Tuning a minibinder against Cas2

The target was Cas2, a CRISPR-associated endonuclease from the Parcubacteria group. Its site combined a largely hydrophobic, aromatic-rich surface with neighboring loops that offered backbone hydrogen bonds.

Target sequence: MGEAFTFDFYLHRGREYNLFYPDDHERFKKGIYNLKRSGYVKPIKNNSFKFTRKGKKWYQENAFKYSPFRIGKWDGKWRVVFFDIPEELRKKRDVLRYRLKNLGFYSLQKSAFVMPFECENEVAEITSKLRINRYVDILTVESIGIKKSELKKIFNL

Starting binder, 90 residues: MWSRVRYELELESLDEFVEKLKEKYVSYSVEKDEEGNRKVVLRSPNSRAIVREKDGKVEGIVSAKSAFDHLLVLMFLNVLLGINLKPIPQ

The two are predicted to dock like this:
Amino acid sequence: MGEAFTFDFYLHRGREYNLFYPDDHERFKKGIYNLKRSGYVKPIKNNSFKFTRKGKKWYQENAFKYSPFRIGKWDGKWRVVFFDIPEELRKKRDVLRYRLKNLGFYSLQKSAFVMPFECENEVAEITSKLRINRYVDILTVESIGIKKSELKKIFNL
Amino acid sequence: MWSRVRYELELESLDEFVEKLKEKYVSYSVEKDEEGNRKVVLRSPNSRAIVREKDGKVEGIVSAKSAFDHLLVLMFLNVLLGINLKPIPQ
């Protein structure tokens, strides 16, 4: 049980670490207030908080909805993003590569990236903001060829 | 700008972290740092957690787009995975 999950750093050290923009800090305070009002967290000393039994149960029952990271068995399919972006848009191409790596894509080639999990909405958001949709395709494939064993090791499947 | 905070995770090893991820079917990748040591990486559009063994301890670096996304990662580690954690002063 313990007090290992505390937000003390958000109230005392967060300002010193410059973790949040001002409006993000207020959003965090509002979120904590709502969790307290719902009985999901309770304050402890030094402006720290811990999850109540009710809060832990709520999170565990809703983890698939609120988890920041993907939970669930792999569906056995691969998502390949590939693109042919004109040289005059080179800076946008570099941003796309950075964002794809940040999403967890593995680089097969300079302009081809693979991910074992669903990601179409995230990729579409990126390509739409960069206005390069017409140069980017995404395929969901059942077979990736000879790299299958290597990719399964990389993604621990 | 994303937050970035280091945490000490109360785990015996990086392998213990991996076992907790497998028990919950959490998607992760294993990468190598500049020194060739393993690190376990969790990524999403709004957050990232990097976990590795360093100086005989298990360290996690949590990054997130917003304070709320950062909180969600801490809930994931503590509540879903049952891992006690403590921030490391910078």

Nothing was tested at the bench; all structures and binding outcomes were model predictions. Each round made substitutions in the incumbent, the best binder so far.

Round 1 tried Ser44→Ala + Lys65→Val. Ser44 had hydrogen-bonded to the backbone of target Pro68 and touched Phe69, while Lys65 grazed target Asp24. Predicted affinity held steady, and the incumbent stayed. Ala44 rested against Pro68 and Phe69, and Val65 made no lasting contact, suggesting that the hydrogen bond was dispensable.

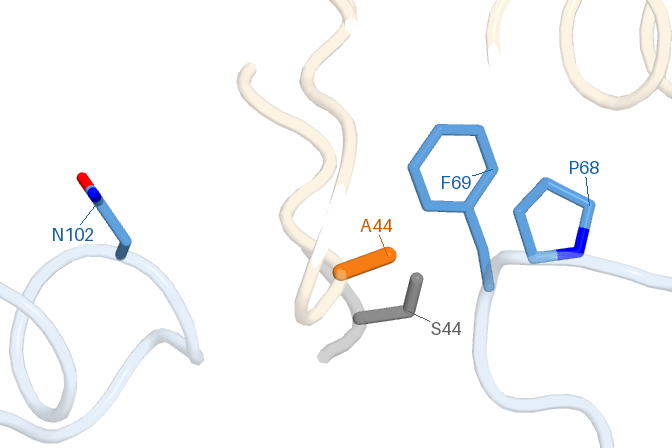
Ser44→Ala beside target Pro68, Phe69 and Asn102, with the old side chain gray, the new one orange and target residues blue. The close-ups each come from a single predicted structure, whose polar contacts are dashed; the discussion ignores those that don't recur across predictions.

Round 2 tried His70→Gln + Leu71→Phe + Phe76→Ile in the binder's second helix. These residues had, respectively, brushed target Tyr10, met Phe28, and lain against Pro68 and Phe69. The variant was predicted to perform better and became the incumbent. In a shifted pose, Gln70 hydrogen-bonded to the backbone of target Thr6, Phe71 nestled among Leu35, Tyr40, Val41, Phe51 and Trp58, and Ile76 added Tyr59 to its partners. Seating a ring in that hydrophobic pocket plausibly helped, although no substitution was tested alone.

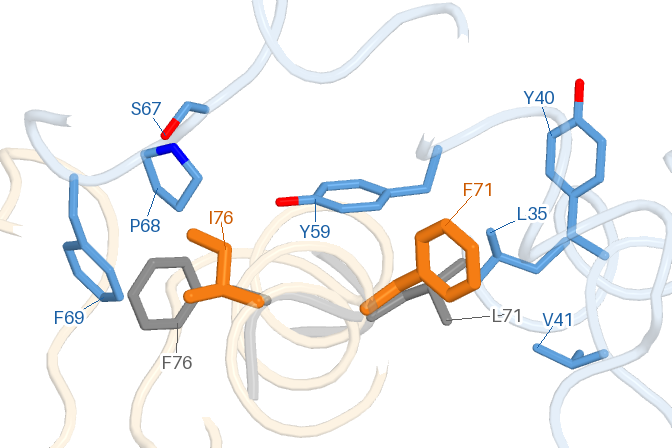
Leu71→Phe + Phe76→Ile with target Leu35, Tyr40, Val41, Tyr59, Pro68 and Phe69.

Round 3 tried Ser44→Thr + Ala67→Lys + Lys86→Ser. Ser44 had touched target Pro68 and Phe69, Ala67 sat against Phe7, Phe28, Gly31 and Ile32, and Lys86 had no regular partner. With these in place, the binder fell far below the incumbent in the predictions. It could not be docked reliably, perhaps because a long, charged lysine did not fit alanine's snug, nonpolar spot.

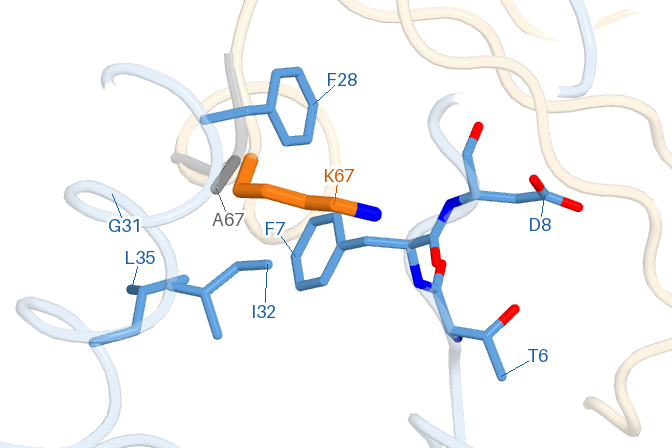
Ala67→Lys with target Phe7, Phe28, Gly31 and Ile32.

Round 4 tried Arg4→Lys + Tyr25→Arg + Val79→Ala. Arg4 had skimmed target Asp8 and His12, Tyr25 lay along Gly72 and Lys73 with a backbone bond to Gly72, and Val79 met Lys56, Tyr59 and Gln60. This was a large predicted downgrade, leaving no trustworthy pose. Arginine beside target Lys73 may have been repelled, or trimming Val79 may have left a gap.

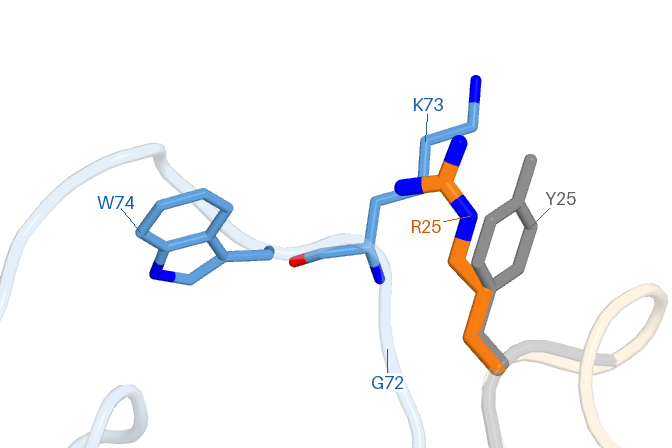
Tyr25→Arg with target Gly72, Lys73 and Trp74.

Round 5 tried Gln70→Met + Met75→Tyr. Gln70 had bonded to target Thr6, and Met75 fitted among Phe51, Gly55, Lys56 and Tyr59. Predicted affinity declined sharply, and the binder's placement became uncertain. Methionine could not replace glutamine's hydrogen bond, and a rigid tyrosine may have crowded space that suited a flexible chain.

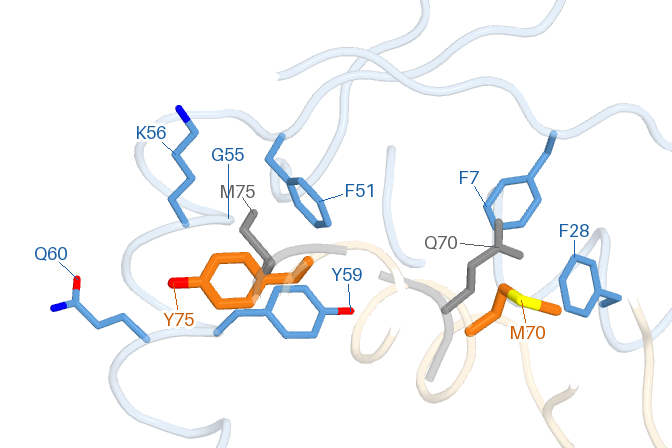
Gln70→Met + Met75→Tyr with target Phe7, Phe51, Gly55, Lys56 and Tyr59.

Round 6 tried Ser47→Asn, at a strand position just within reach of target Pro68 and Phe69. The variant performed worse than the incumbent in the model. Asn47 pressed more closely on both, and binder Ser44 regained its bond to Pro68, so the contacts did not explain the loss.

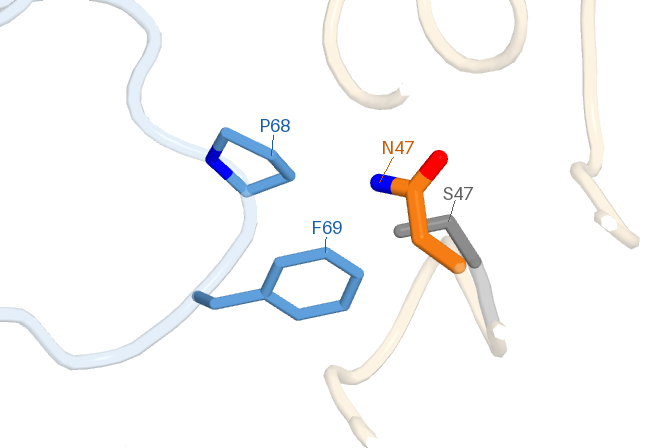
Ser47→Asn with target Pro68 and Phe69.

Round 7 tried Val5→Leu + Val73→Phe. Val5 had grazed target Thr6 and Asp8, and Val73 leaned on Phe69. The binder was predicted to underperform the incumbent by a wide margin, with no credible pose. Both side chains grew, and a ring at 73 may have collided with target Phe69.

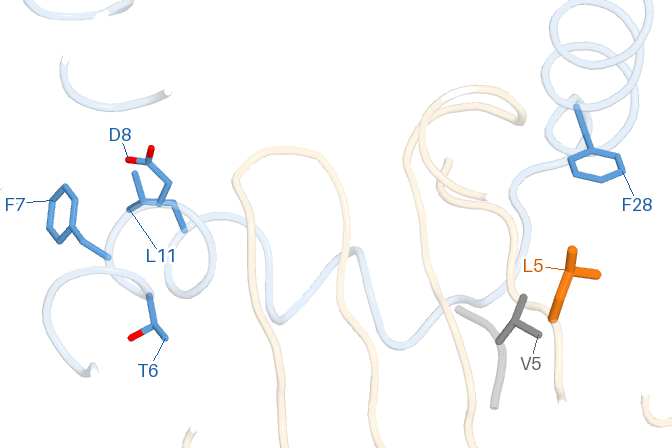
Val5→Leu with target Thr6, Phe7 and Asp8.

Round 8 tried Val30→Phe + Val73→His. Val30 had lightly touched target Asn156, and Val73 again started against Phe69. The pair amounted to a severe downgrade in predicted binding, and no dependable complex emerged. A second ring at 73 strengthened the suspicion that room there was limited, though each had a companion substitution.

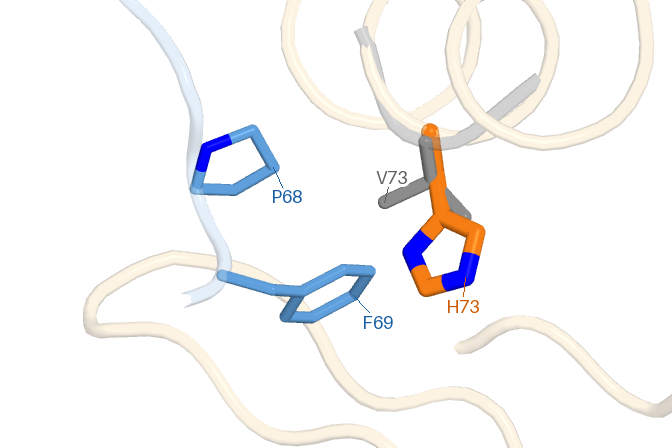
Val73→His with target Pro68 and Phe69.

Round 9 tried Ala67→Ser + Leu72→Tyr + Met75→Ile. Ala67 had adjoined target Gly31 and Ile32, Leu72 met Trp58, Tyr66 and Pro68, and Met75 reached Phe51 and Tyr59. Computed affinity dropped steeply, and the pose was unresolved. Adding two hydroxyls and a branched side chain probably disturbed a closely fitted hydrophobic face.

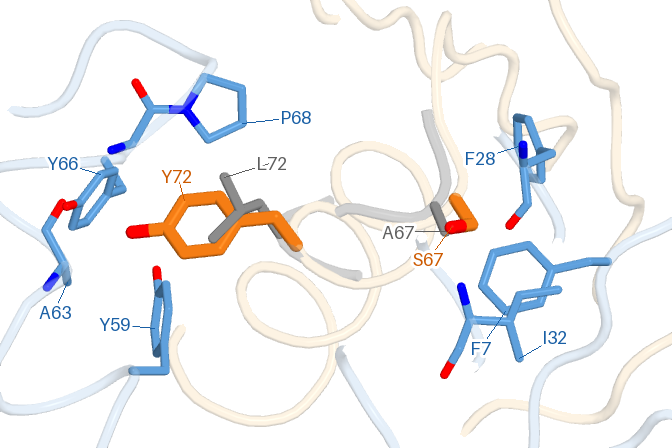
Ala67→Ser + Leu72→Tyr with target Phe28, Ile32, Tyr66 and Pro68.

Round 10 tried Arg43→Lys, where the arginine had only brushed target Pro68 and Phe69. The variant was predicted to perform on par with the incumbent, which was retained. Lys43 made glancing contacts with target Phe69, Lys101 and Asn102, consistent with a peripheral position accepting either positive residue.

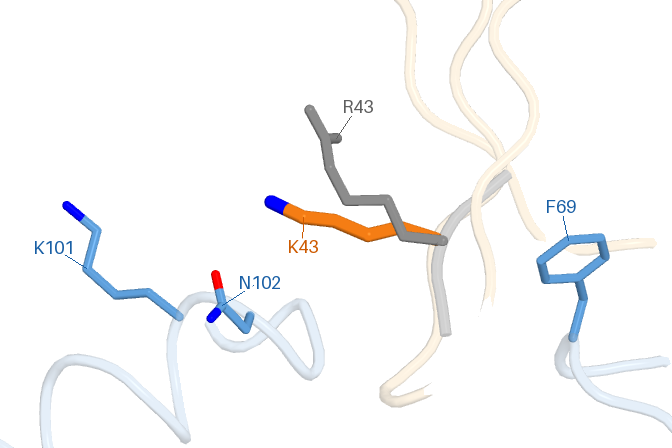
Arg43→Lys with target Phe69, Lys101 and Asn102.

Round 11 tried Lys24→Val + Gln90→Glu. Lys24 had grazed target Ile71, and the terminal Gln90 had no steady partner. With both in place, the modelled binder trailed the incumbent badly and lacked a convincing pose. Such sparse contacts offered no explanation, although valine might have weakened the binder's first helix.

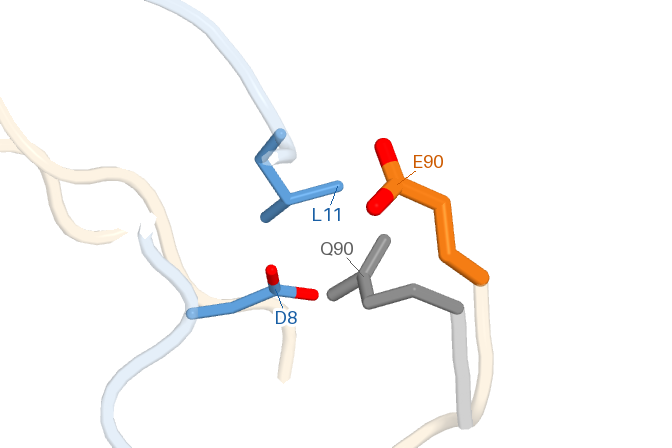
Gln90→Glu with target Asp8 and Leu11.

Round 12 tried Ser27→Val + Val30→Glu. Ser27 had touched target Arg70 and Phe117, bonding to the Arg70 backbone through both its backbone and its hydroxyl; Val30 skimmed Asn156. The result was a predicted downgrade. Val27 kept the backbone bond, Glu30 remained marginal, and a pose shift cost binder contacts with target Phe5, Asp24 and Phe28 while adding others. Branching at 27 or charge at 30 could have been responsible.

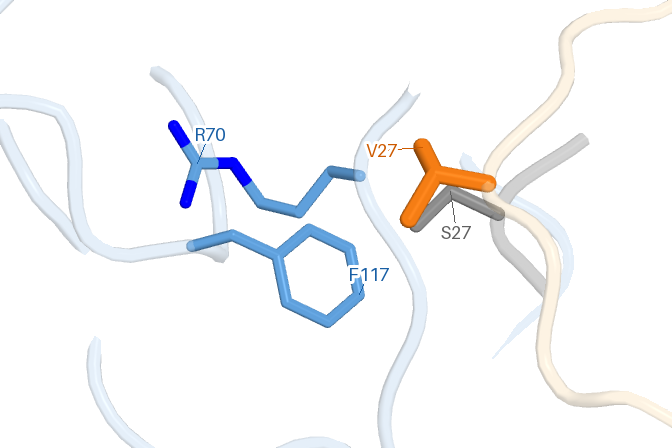
Ser27→Val with target Arg70 and Phe117.

Round 13 tried Arg4→Glu, at the strand position near target Asp8 and His12. Predicted affinity declined. Glu4 grazed only His12, and binder Tyr7 lost contact with target Phe5. Reversing the charge near Asp8 may have replaced attraction with repulsion.

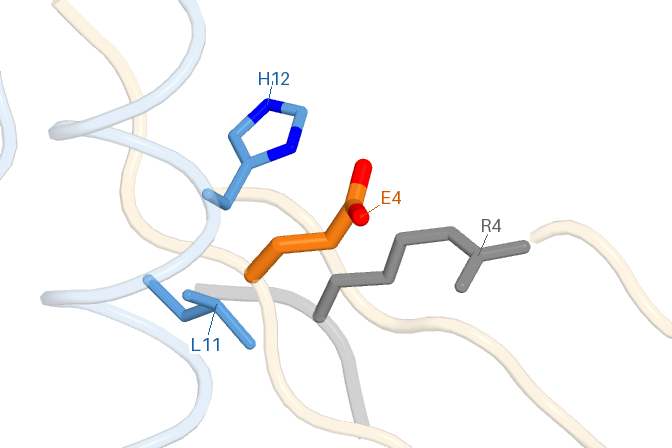
Arg4→Glu with target Leu11 and His12.

Round 14 tried Arg4→Phe + Leu42→Pro + Ile76→Val. Arg4 had bordered target Asp8, Leu42 touched Phe69, and Ile76 met Tyr59, Pro68 and Phe69. The variant fared worse than the incumbent in the model. The pose shifted and Phe4 brushed target Leu19, while Pro42 and Val76 kept the old partners. Losing the positive charge, straining a strand with proline or shortening residue 76 might each have contributed.

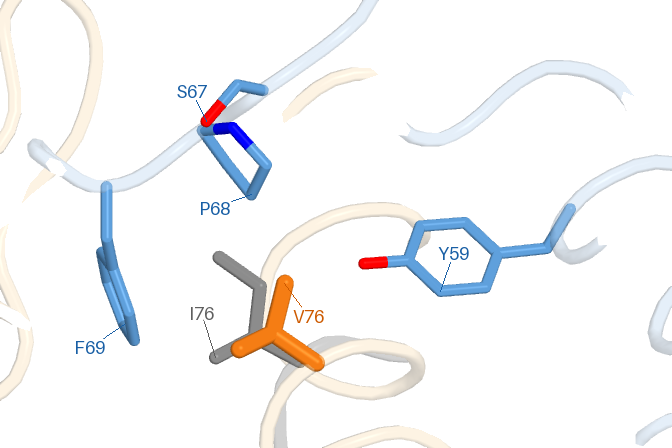
Ile76→Val with target Tyr59, Pro68 and Phe69.

Round 15 tried Tyr28→Ala, on a loop where the ring had rested against target Asn156. With alanine in place, the binder was predicted to outperform the incumbent, and replaced it. Ala28 only skimmed target Ile154, Phe155 and Asn156, but binder Val18 and Val30 gained hydrogen bonds from their backbones to Asn156 and Ile154, respectively. Removing the ring apparently let the target's tail come closer.

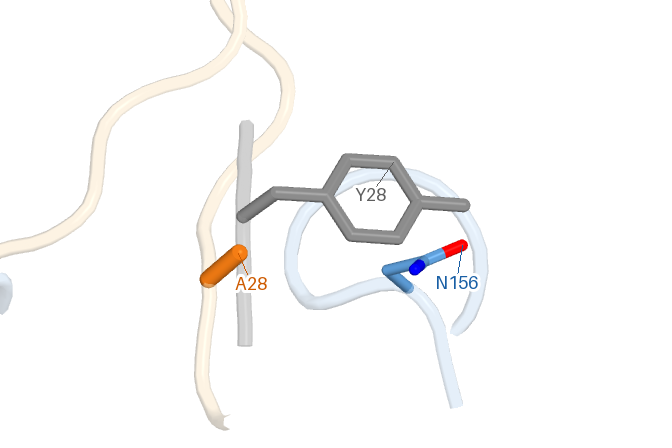
Tyr28→Ala with target Asn156.

Round 16 tried Tyr25→His + Ser27→Ala. Tyr25 had lain along target Gly72 and Lys73, and Ser27 along Arg70 and Phe117. The pair was a predicted upgrade and was kept. His25 and Ala27 preserved those contacts and the backbone bonds to Gly72 and Arg70. Only the serine hydroxyl's bond vanished, so it was evidently expendable. Smaller side chains may have fitted better, but the contacts did not reveal why.

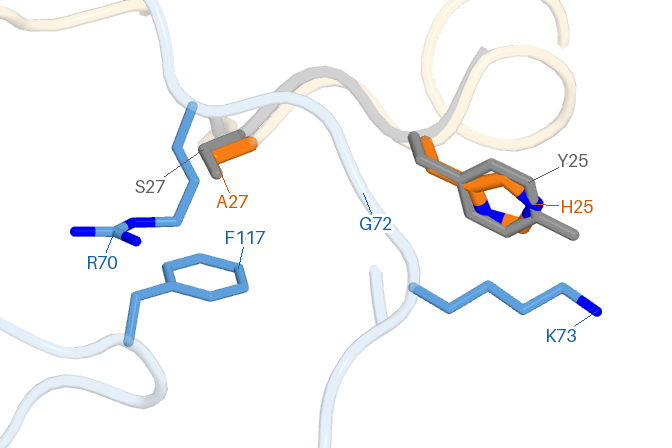
Tyr25→His + Ser27→Ala with target Arg70, Gly72, Lys73 and Phe117.

That variant was the overall best, predicted to bind far better than the start and with a confidently modelled interface. It carried Tyr25→His + Ser27→Ala + Tyr28→Ala + His70→Gln + Leu71→Phe + Phe76→Ile.

Final binder: MWSRVRYELELESLDEFVEKLKEKHVAASVEKDEEGNRKVVLRSPNSRAIVREKDGKVEGIVSAKSAFDQFLVLMILNVLLGINLKPIPQ

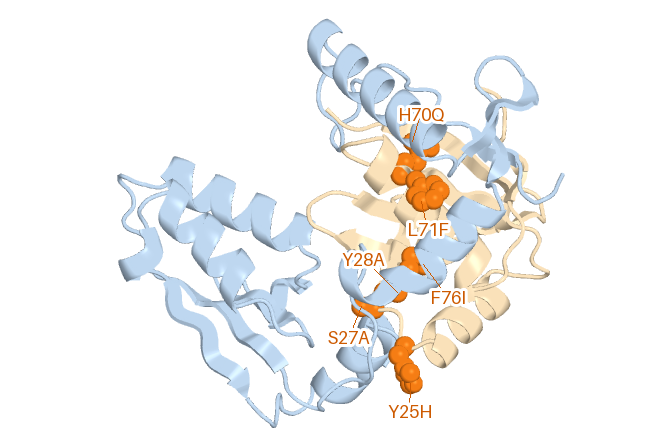
The final complex, target pale blue and binder pale orange, with side chains that differ from the start as orange spheres.

The predictions favored a closely fitted second helix on the binder: Phe71 in the pocket lined by target Leu35, Phe51 and Trp58, Gln70 bonding to the target backbone, a tiny Ala67, and aliphatic Leu72, Val73, Met75, Ile76 and Val79. Beside it, they favored histidine at binder position 25 and alanines at 27 and 28, with backbone bonds to target Arg70, Gly72 and Ile154. Arginine remained preferred at binder position 4.

They argued against polar or larger residues at binder position 67, rings at 72, 73 and 75, bulk at 28 and negative charge at 4. Only the last two warnings rested on single substitutions; the others were inferred from combinations.